Side-chain replacements in a nanobody against a Lachnospiraceae acyl carrier-related protein

The starting design was a nanobody (VHH) modelled with all three CDRs against a Lachnospiraceae peptide maturation system acyl carrier-related protein. All structures and effects described here were predicted by computation, and none was tested in the laboratory.

Target sequence: MEDNRTSIKKRLDDIFIEKMGYLVNRLTNDQRSKSLLSDSAGMQARDLLKLYMELENEFHIDFNPLVLDGNFDKYDCLLGYIVRKTGEKNVN

Starting nanobody: QVQLQESGGGLVQAGGSLRLSCAASGSIPRLHFDTWYRQAPGKQREWVATMISPRTTAYASSVEGRFTLSRDNAKNTVYLQMNSLKPEDTAVYYCNLETVDGEYWGQGTQVTVSS

Modelled complex:
Amino acid sequence: MEDNRTSIKKRLDDIFIEKMGYLVNRLTNDQRSKSLLSDSAGMQARDLLKLYMELENEFHIDFNPLVLDGNFDKYDCLLGYIVRKTGEKNVN
Amino acid sequence: QVQLQESGGGLVQAGGSLRLSCAASGSIPRLHFDTWYRQAPGKQREWVATMISPRTTAYASSVEGRFTLSRDNAKNTVYLQMNSLKPEDTAVYYCNLETVDGEYWGQGTQVTVSS
């Protein structure tokens, strides 16, 4: 049985590749813990904003950068946040 | 329409500090980033810092540890605190508001660091 993280990771990577044209599957483990805006990762700020819009649509979660506090310029942080929020499905 | 106004530039000795301000007015889109760029004479414009969230900023390696970005949401104003300034920090500094559909630029403010 496929765990929730593996399914979410596939959906996240598909958005990067299909919607953004960003080959996220070529990031090293080290690069996934560092900013996507860095020179080595090469994502532009506008691209990150477009990604946020696509993630809001796909996962039905909020990415408003004025209120959402997190390191969501980092792949590992994005994935962790999405896994946590979709795993919570209901607010207690 | 968004308008950006920088202030706080000037002349300072190496090792000194300056605080730049970027005040935003108009209809500011929900999804946006506040960014600083700089351009030294004869060089291409260089990314400095982008505010990712209220307490998280991505910095260029050349300024990390020396520059700090902060935001006053009530005033729609972003501050760039520049410490331990070096002559190579000499540039025109531009604030930028990046949105999904485009970007807005301030007019720039000159920072000159003398040795």

Numbering runs sequentially along each chain, without an antibody scheme. The binder's CDR1 and CDR3 lay against a helical face of the target that included Ala45, Arg46, Leu48, Leu49, Tyr52 and Met53. CDR2 reached the target's Leu37 and the stretch from Leu66 to Asp73. Every replacement below was made in the binder, and each mutant was compared with the baseline, meaning the best design up to that point.

The first mutant was p.Glu98Ile in CDR3, where the glutamate had touched the target's Leu49 and formed a salt bridge with Arg46. It ranked far better and became the baseline. Ile98 kept both neighbours and added Ala45. The largely nonpolar surroundings, including the hydrocarbon stem of Arg46, probably suited isoleucine well enough to outweigh the lost charge pair.

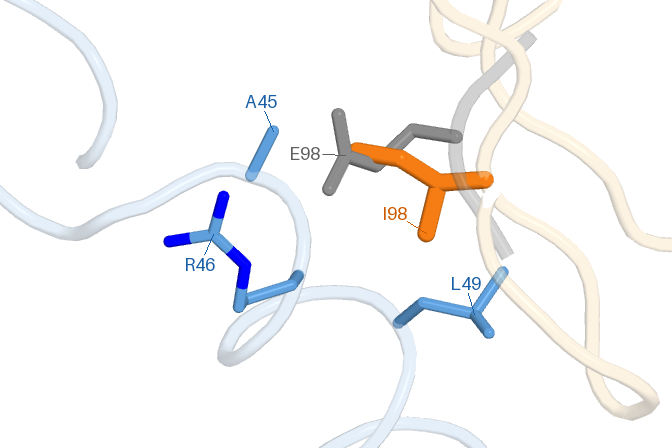
The site of p.Glu98Ile, with the old side chain in gray, the new one in orange and the target's Ala45, Arg46 and Leu49 in blue. These views use one predicted model apiece and draw its polar contacts as dashes; the description keeps to bonds found in a majority of the models.

Nearby, p.Val100Pro changed a valine that by then touched only the target's Met53. The predicted effect was positive, and the proline was kept. It contacted Leu49 as well as Met53, and its ring may also have steadied CDR3 by restricting the backbone.

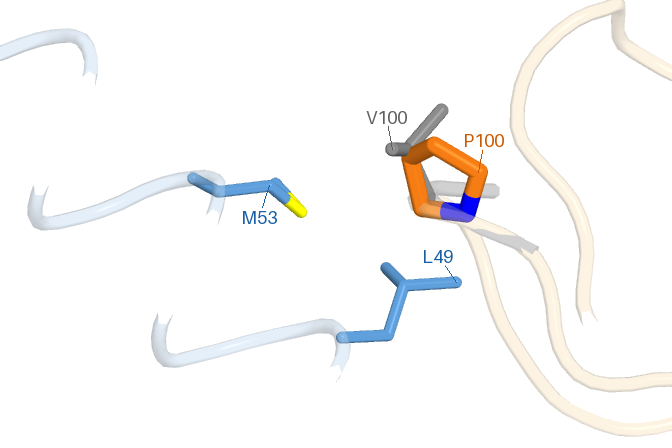
Position 100 in p.Val100Pro, beside the target's Leu49 and Met53.

In CDR1, p.Phe33Leu replaced a ring that sat among the target's Ala45, Leu48, Leu49 and Tyr52. The ranking stayed about level, so the baseline kept phenylalanine. Leu33 no longer reached Tyr52, but the binder's Leu31 and Ile52 now did, which may have compensated for the smaller side chain.

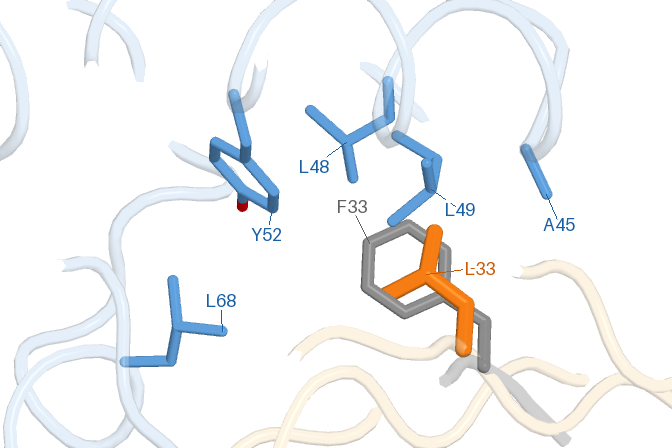
A close-up of p.Phe33Leu with target residues Ala45, Leu48, Leu49, Tyr52 and Leu68.

One mutant combined p.Arg30Tyr, p.Ile98Ala and p.Pro100Val. Arg30 had only grazed the target's Asn64 and Pro65, while Ile98 and Pro100 shared the patch around Leu49. It was far inferior by the score. Tyr30 found Leu66 and Val100 kept the proline's partners, but Ala98 fell short of Leu49. The binder's Ile52 also lost Leu37, Leu48 and Leu68, and its framework Glu46 came near the like-charged target Asp39. Poorer nonpolar packing was a plausible cause, though no single replacement could be blamed.

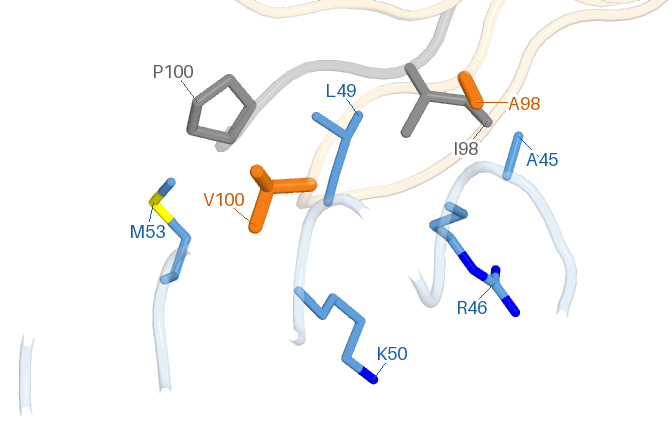
The replacements p.Ile98Ala and p.Pro100Val, with the target's Ala45, Arg46, Leu49, Lys50 and Met53.

Next came p.Thr56Asn, p.Ala58Val and p.Asp101Ser together. Thr56 had hydrogen-bonded to the backbone of the target's Leu68, Ala58 had touched Leu37, and Asp101 had no lasting partner. This set ranked better, and all three entered the baseline. Asn56 kept the backbone bond and added a hydrogen bond to Asp73, Val58 covered Ser35 as well as Leu37, and Ser101 still made no stable contact. Either CDR2 gain could have helped, as could removing a negative charge, but their shares were not separated.

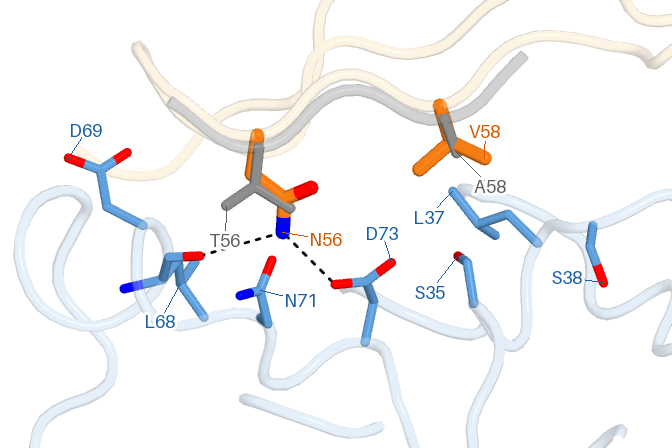
A view of p.Thr56Asn and p.Ala58Val with target residues including Ser35, Leu37, Leu68 and Asp73.

Another mutant carried p.Phe33Leu, p.Ile52Phe and p.Arg55Leu. Phe33 had occupied its helical patch, Ile52 had touched the target's Leu37, Leu48, Leu68 and Asp73, and Arg55 had rested on Asp69 with a backbone hydrogen bond. The predicted effect was strongly negative. Leu33 reached only Ala45 and Leu49, Phe52 traded Leu68 for Tyr52, and Leu55 lacked the bond. The binder's Ser53 also lost its bonds to the target backbone. Since p.Phe33Leu alone had been neutral, the CDR2 replacements or the combination probably disturbed the fit.

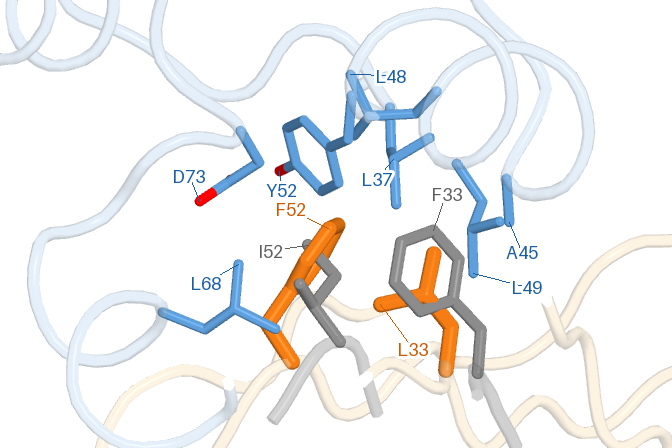
The sites of p.Ile52Phe and p.Phe33Leu among target residues including Leu37, Leu48, Leu49, Tyr52 and Leu68.

With p.Glu103Arg, a CDR3 residue salt-bridged to the target's Arg46 had its charge reversed. The mutant ranked far worse. The binder shifted, Arg103 paired with the target's Glu56, and the binder's Arg30, Leu31 and Trp47 lost their respective contacts with Pro65, Leu49 and Leu37. Repulsion from Arg46 likely contributed, and the new salt bridge did not make up for the losses.

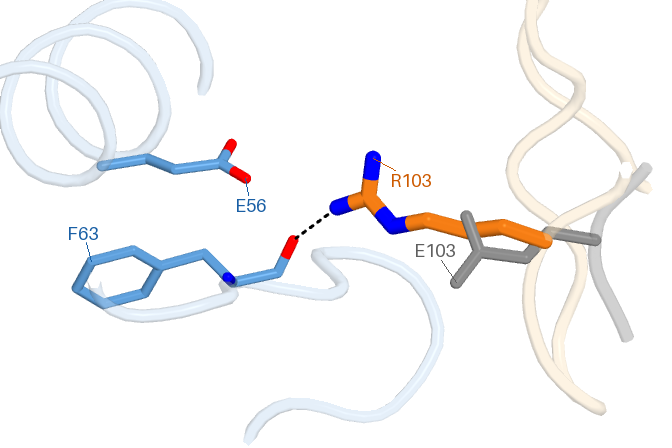
The p.Glu103Arg site with the target's Glu56 and Phe63, the baseline binder being overlaid on the mutant's pose.

The replacements p.Arg30Tyr, p.Phe33Ala and p.Glu103Asp were tried jointly. The old residues had met the target at Pro65, the patch from Ala45 to Tyr52, and Arg46, respectively. Together they were expected to hurt badly. Asp103 preserved the salt bridge, but Tyr30 made only glancing contacts, Ala33 scarcely reached Ala45 and Leu49, and CDR2 lost some of its contacts too. The space left by the phenyl ring was a likely culprit, although it was not isolated.

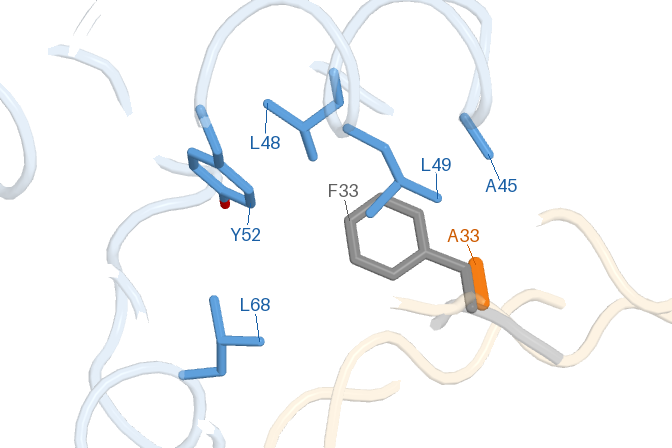
Position 33 in p.Phe33Ala, shown with the target's Ala45, Leu48, Leu49, Tyr52 and Leu68.

A single replacement, p.Phe33Pro, again removed the ring from among the target's Ala45, Leu48, Leu49 and Tyr52. By the score it was far inferior. No reliable binding arrangement was predicted, so new contacts could not be read. Proline may have been too short for a space that leucine could serve, or it may have distorted the backbone.

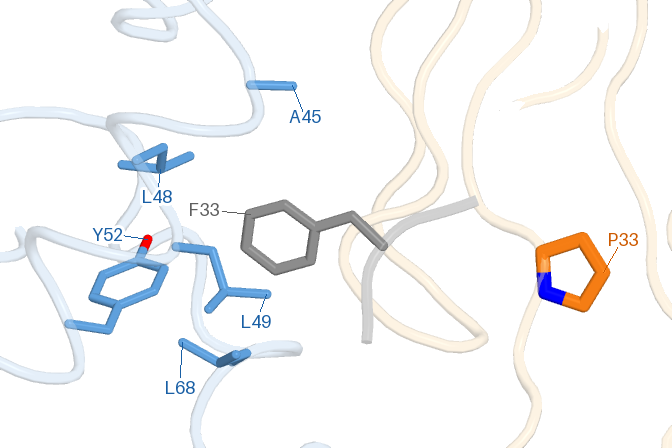
The p.Phe33Pro mutant superposed on the baseline's pose, with the target's Ala45, Leu48, Leu49, Tyr52 and Leu68.

The next mutant joined p.Leu31Trp, p.Pro54Tyr and p.Arg55His. Leu31 had touched the target's Leu49, Pro54 had brushed Pro65 and Asp69, and Arg55 had been bonded to Asp69. It ranked worse. Trp31 left Leu49 for Tyr52, Met53, Glu56 and Phe63, and both Tyr54 and His55 hydrogen-bonded to Asp69, while the binder's Arg30 and Ser53 lost Pro65. With so much gained, the contacts did not clearly explain the decline.

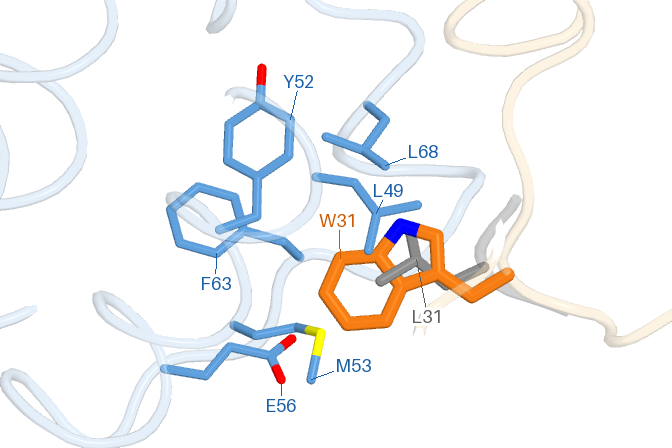
A close-up of p.Leu31Trp with target residues including Leu49, Tyr52, Met53, Glu56 and Phe63.

In p.Ser53Met, the old serine had nestled against the target's Pro65, Leu68 and Asp69, hydrogen-bonding to the backbone of the latter two and to the Asp69 side chain. The predicted effect was large and negative. The methionine touched Tyr52, Pro65 and Leu68 but made none of those bonds, and the binder's Arg55 and Asn56 lost their bonds to Asp69 and Leu68. The small hydroxyl side chain had apparently anchored a wider polar network.

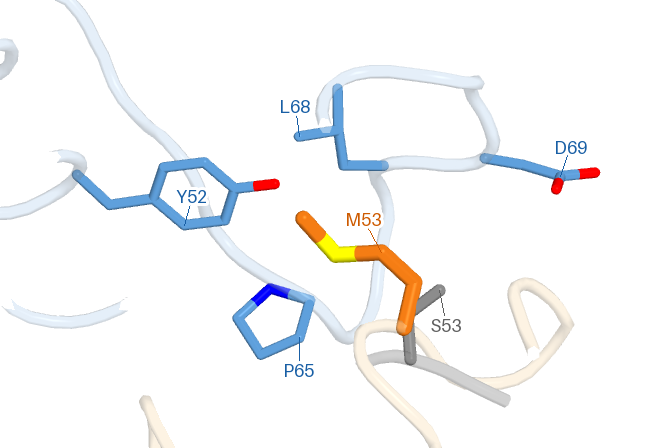
The p.Ser53Met replacement next to the target's Tyr52, Pro65, Leu68 and Asp69.

Then p.Arg55Gln removed the charge from a residue that lay against the target's Asp69 and made a backbone hydrogen bond to it. The score hardly moved, and arginine stayed. Gln55 reproduced both interactions, suggesting that a positive charge was dispensable here.

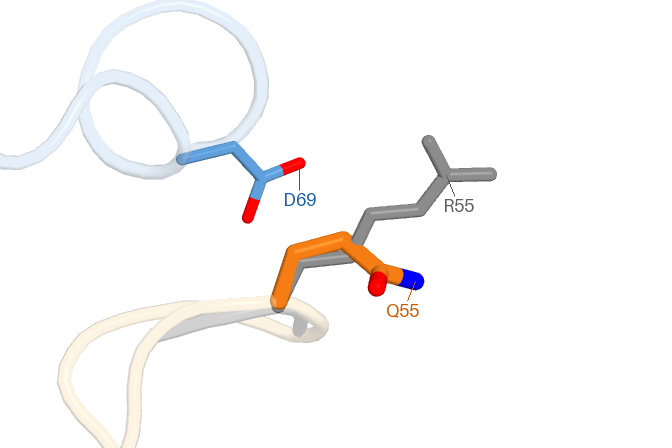
Position 55 in p.Arg55Gln, with the target's Asp69.

Next door, p.Pro54Gly replaced a proline in only faint contact with the target's Pro65 and Asp69. This was expected to hurt a great deal. Gly54 had no lasting contact, the binder's Ser53 came away from Leu68, and its Ile52 lost Leu48. Proline had probably mattered by shaping CDR2 for its neighbours, a job that flexible glycine would do poorly.

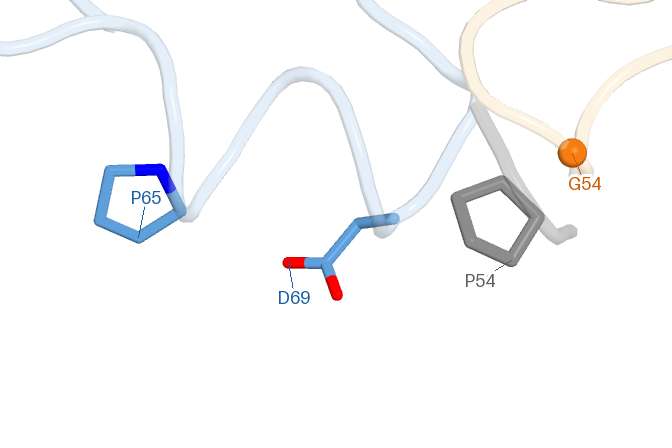
The site of p.Pro54Gly near the target's Pro65 and Asp69.

Back in CDR3, p.Ile98Val shortened the side chain that touched the target's Ala45, Arg46 and Leu49. The predicted effect was neutral, leaving isoleucine in the baseline. Valine reached the same residues, so a slightly smaller branched hydrophobe seemed sufficient.

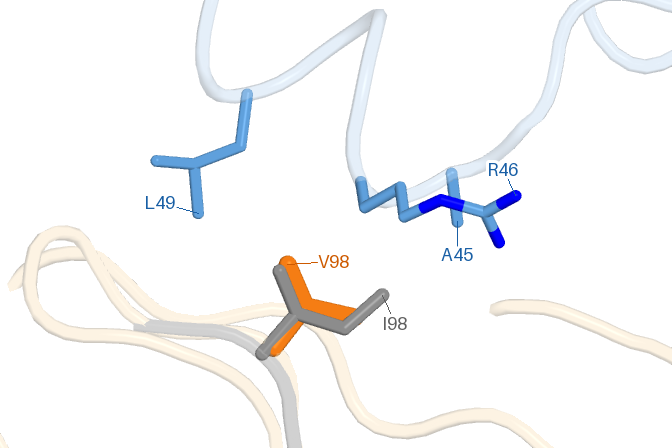
A view of p.Ile98Val against the target's Ala45, Arg46 and Leu49.

A further mutant combined p.Arg30Tyr, p.Asn56Thr and p.Pro100Val. Arg30 had touched the target's Pro65, Asn56 had bonded to Leu68 and Asp73, and Pro100 had contacted Leu49 and Met53. It was inferior by the score. Tyr30 retained Pro65, but Thr56 made neither bond, Val100 lost Leu49, and the binder's Ile52 lost Leu37, Leu48 and Leu68. The result fitted the earlier gains involving Asn56 and Pro100, without isolating any one replacement.

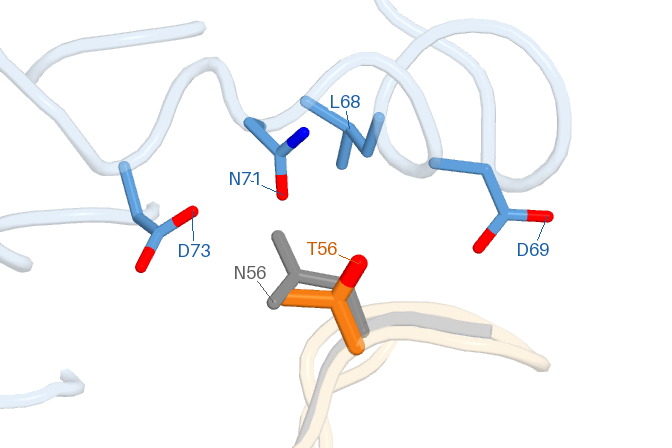
The p.Asn56Thr replacement with the target's Leu68, Asp69, Asn71 and Asp73.

With p.Arg55Glu, an acid took the place of the arginine bonded to the target's Asp69. The mutant ranked worse. Glu55 still touched Asp69 but lost the backbone hydrogen bond. Because neutral glutamine had been tolerated, repulsion between the two acids was a likelier reason than the missing positive charge.

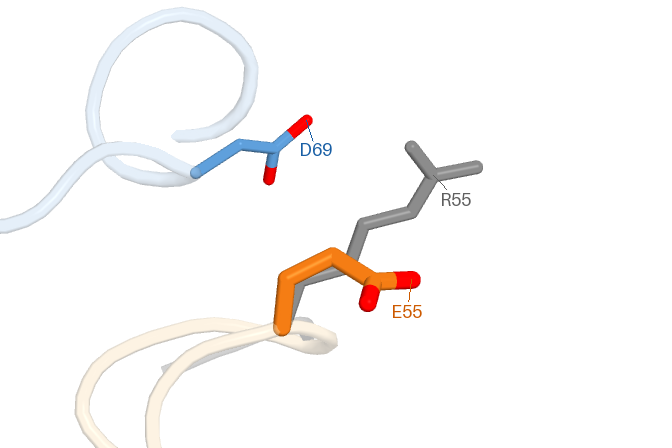
Position 55 in p.Arg55Glu, beside the target's Asp69.

The best design overall carried p.Thr56Asn, p.Ala58Val, p.Glu98Ile, p.Val100Pro and p.Asp101Ser. It ranked far better than the start, and its interface was predicted with confidence.

Final nanobody: QVQLQESGGGLVQAGGSLRLSCAASGSIPRLHFDTWYRQAPGKQREWVATMISPRNTVYASSVEGRFTLSRDNAKNTVYLQMNSLKPEDTAVYYCNLITPSGEYWGQGTQVTVSS

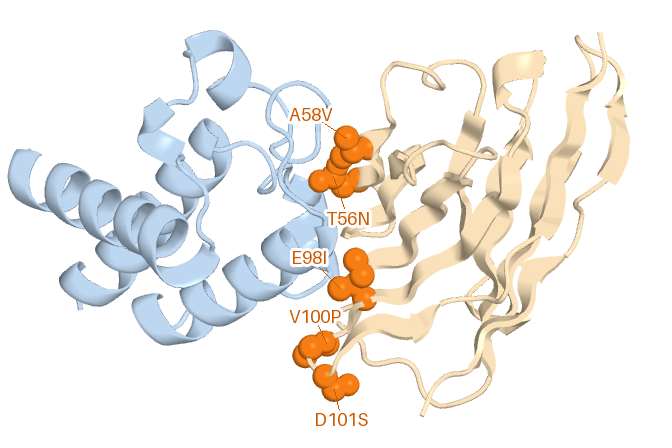
The whole final complex, with the target in pale blue, the binder in pale orange and the side chains that differ from the start as orange spheres.

On the target's helical face around Ala45 and Leu49, the predictions favored nonpolar binder residues: phenylalanine or leucine at 33, isoleucine or valine at 98, and proline at 100. They also favored an acid at 103 to pair with the target's Arg46. Proline at 33 and arginine at 103 were the clearest things to avoid here, and alanine at 33 or 98 appeared only in much poorer combinations.

Around the target's Leu68 and Asp69, the predictions favored a well-shaped CDR2 that could make hydrogen bonds, with serine at 53, proline at 54, and arginine or glutamine at 55. With less certainty, they supported Asn56 facing the target's Asp73, and Ile52 and Val58 covering its Leu37. They disfavored a bulky nonpolar side chain at 53, glycine at 54 and a negative charge at 55.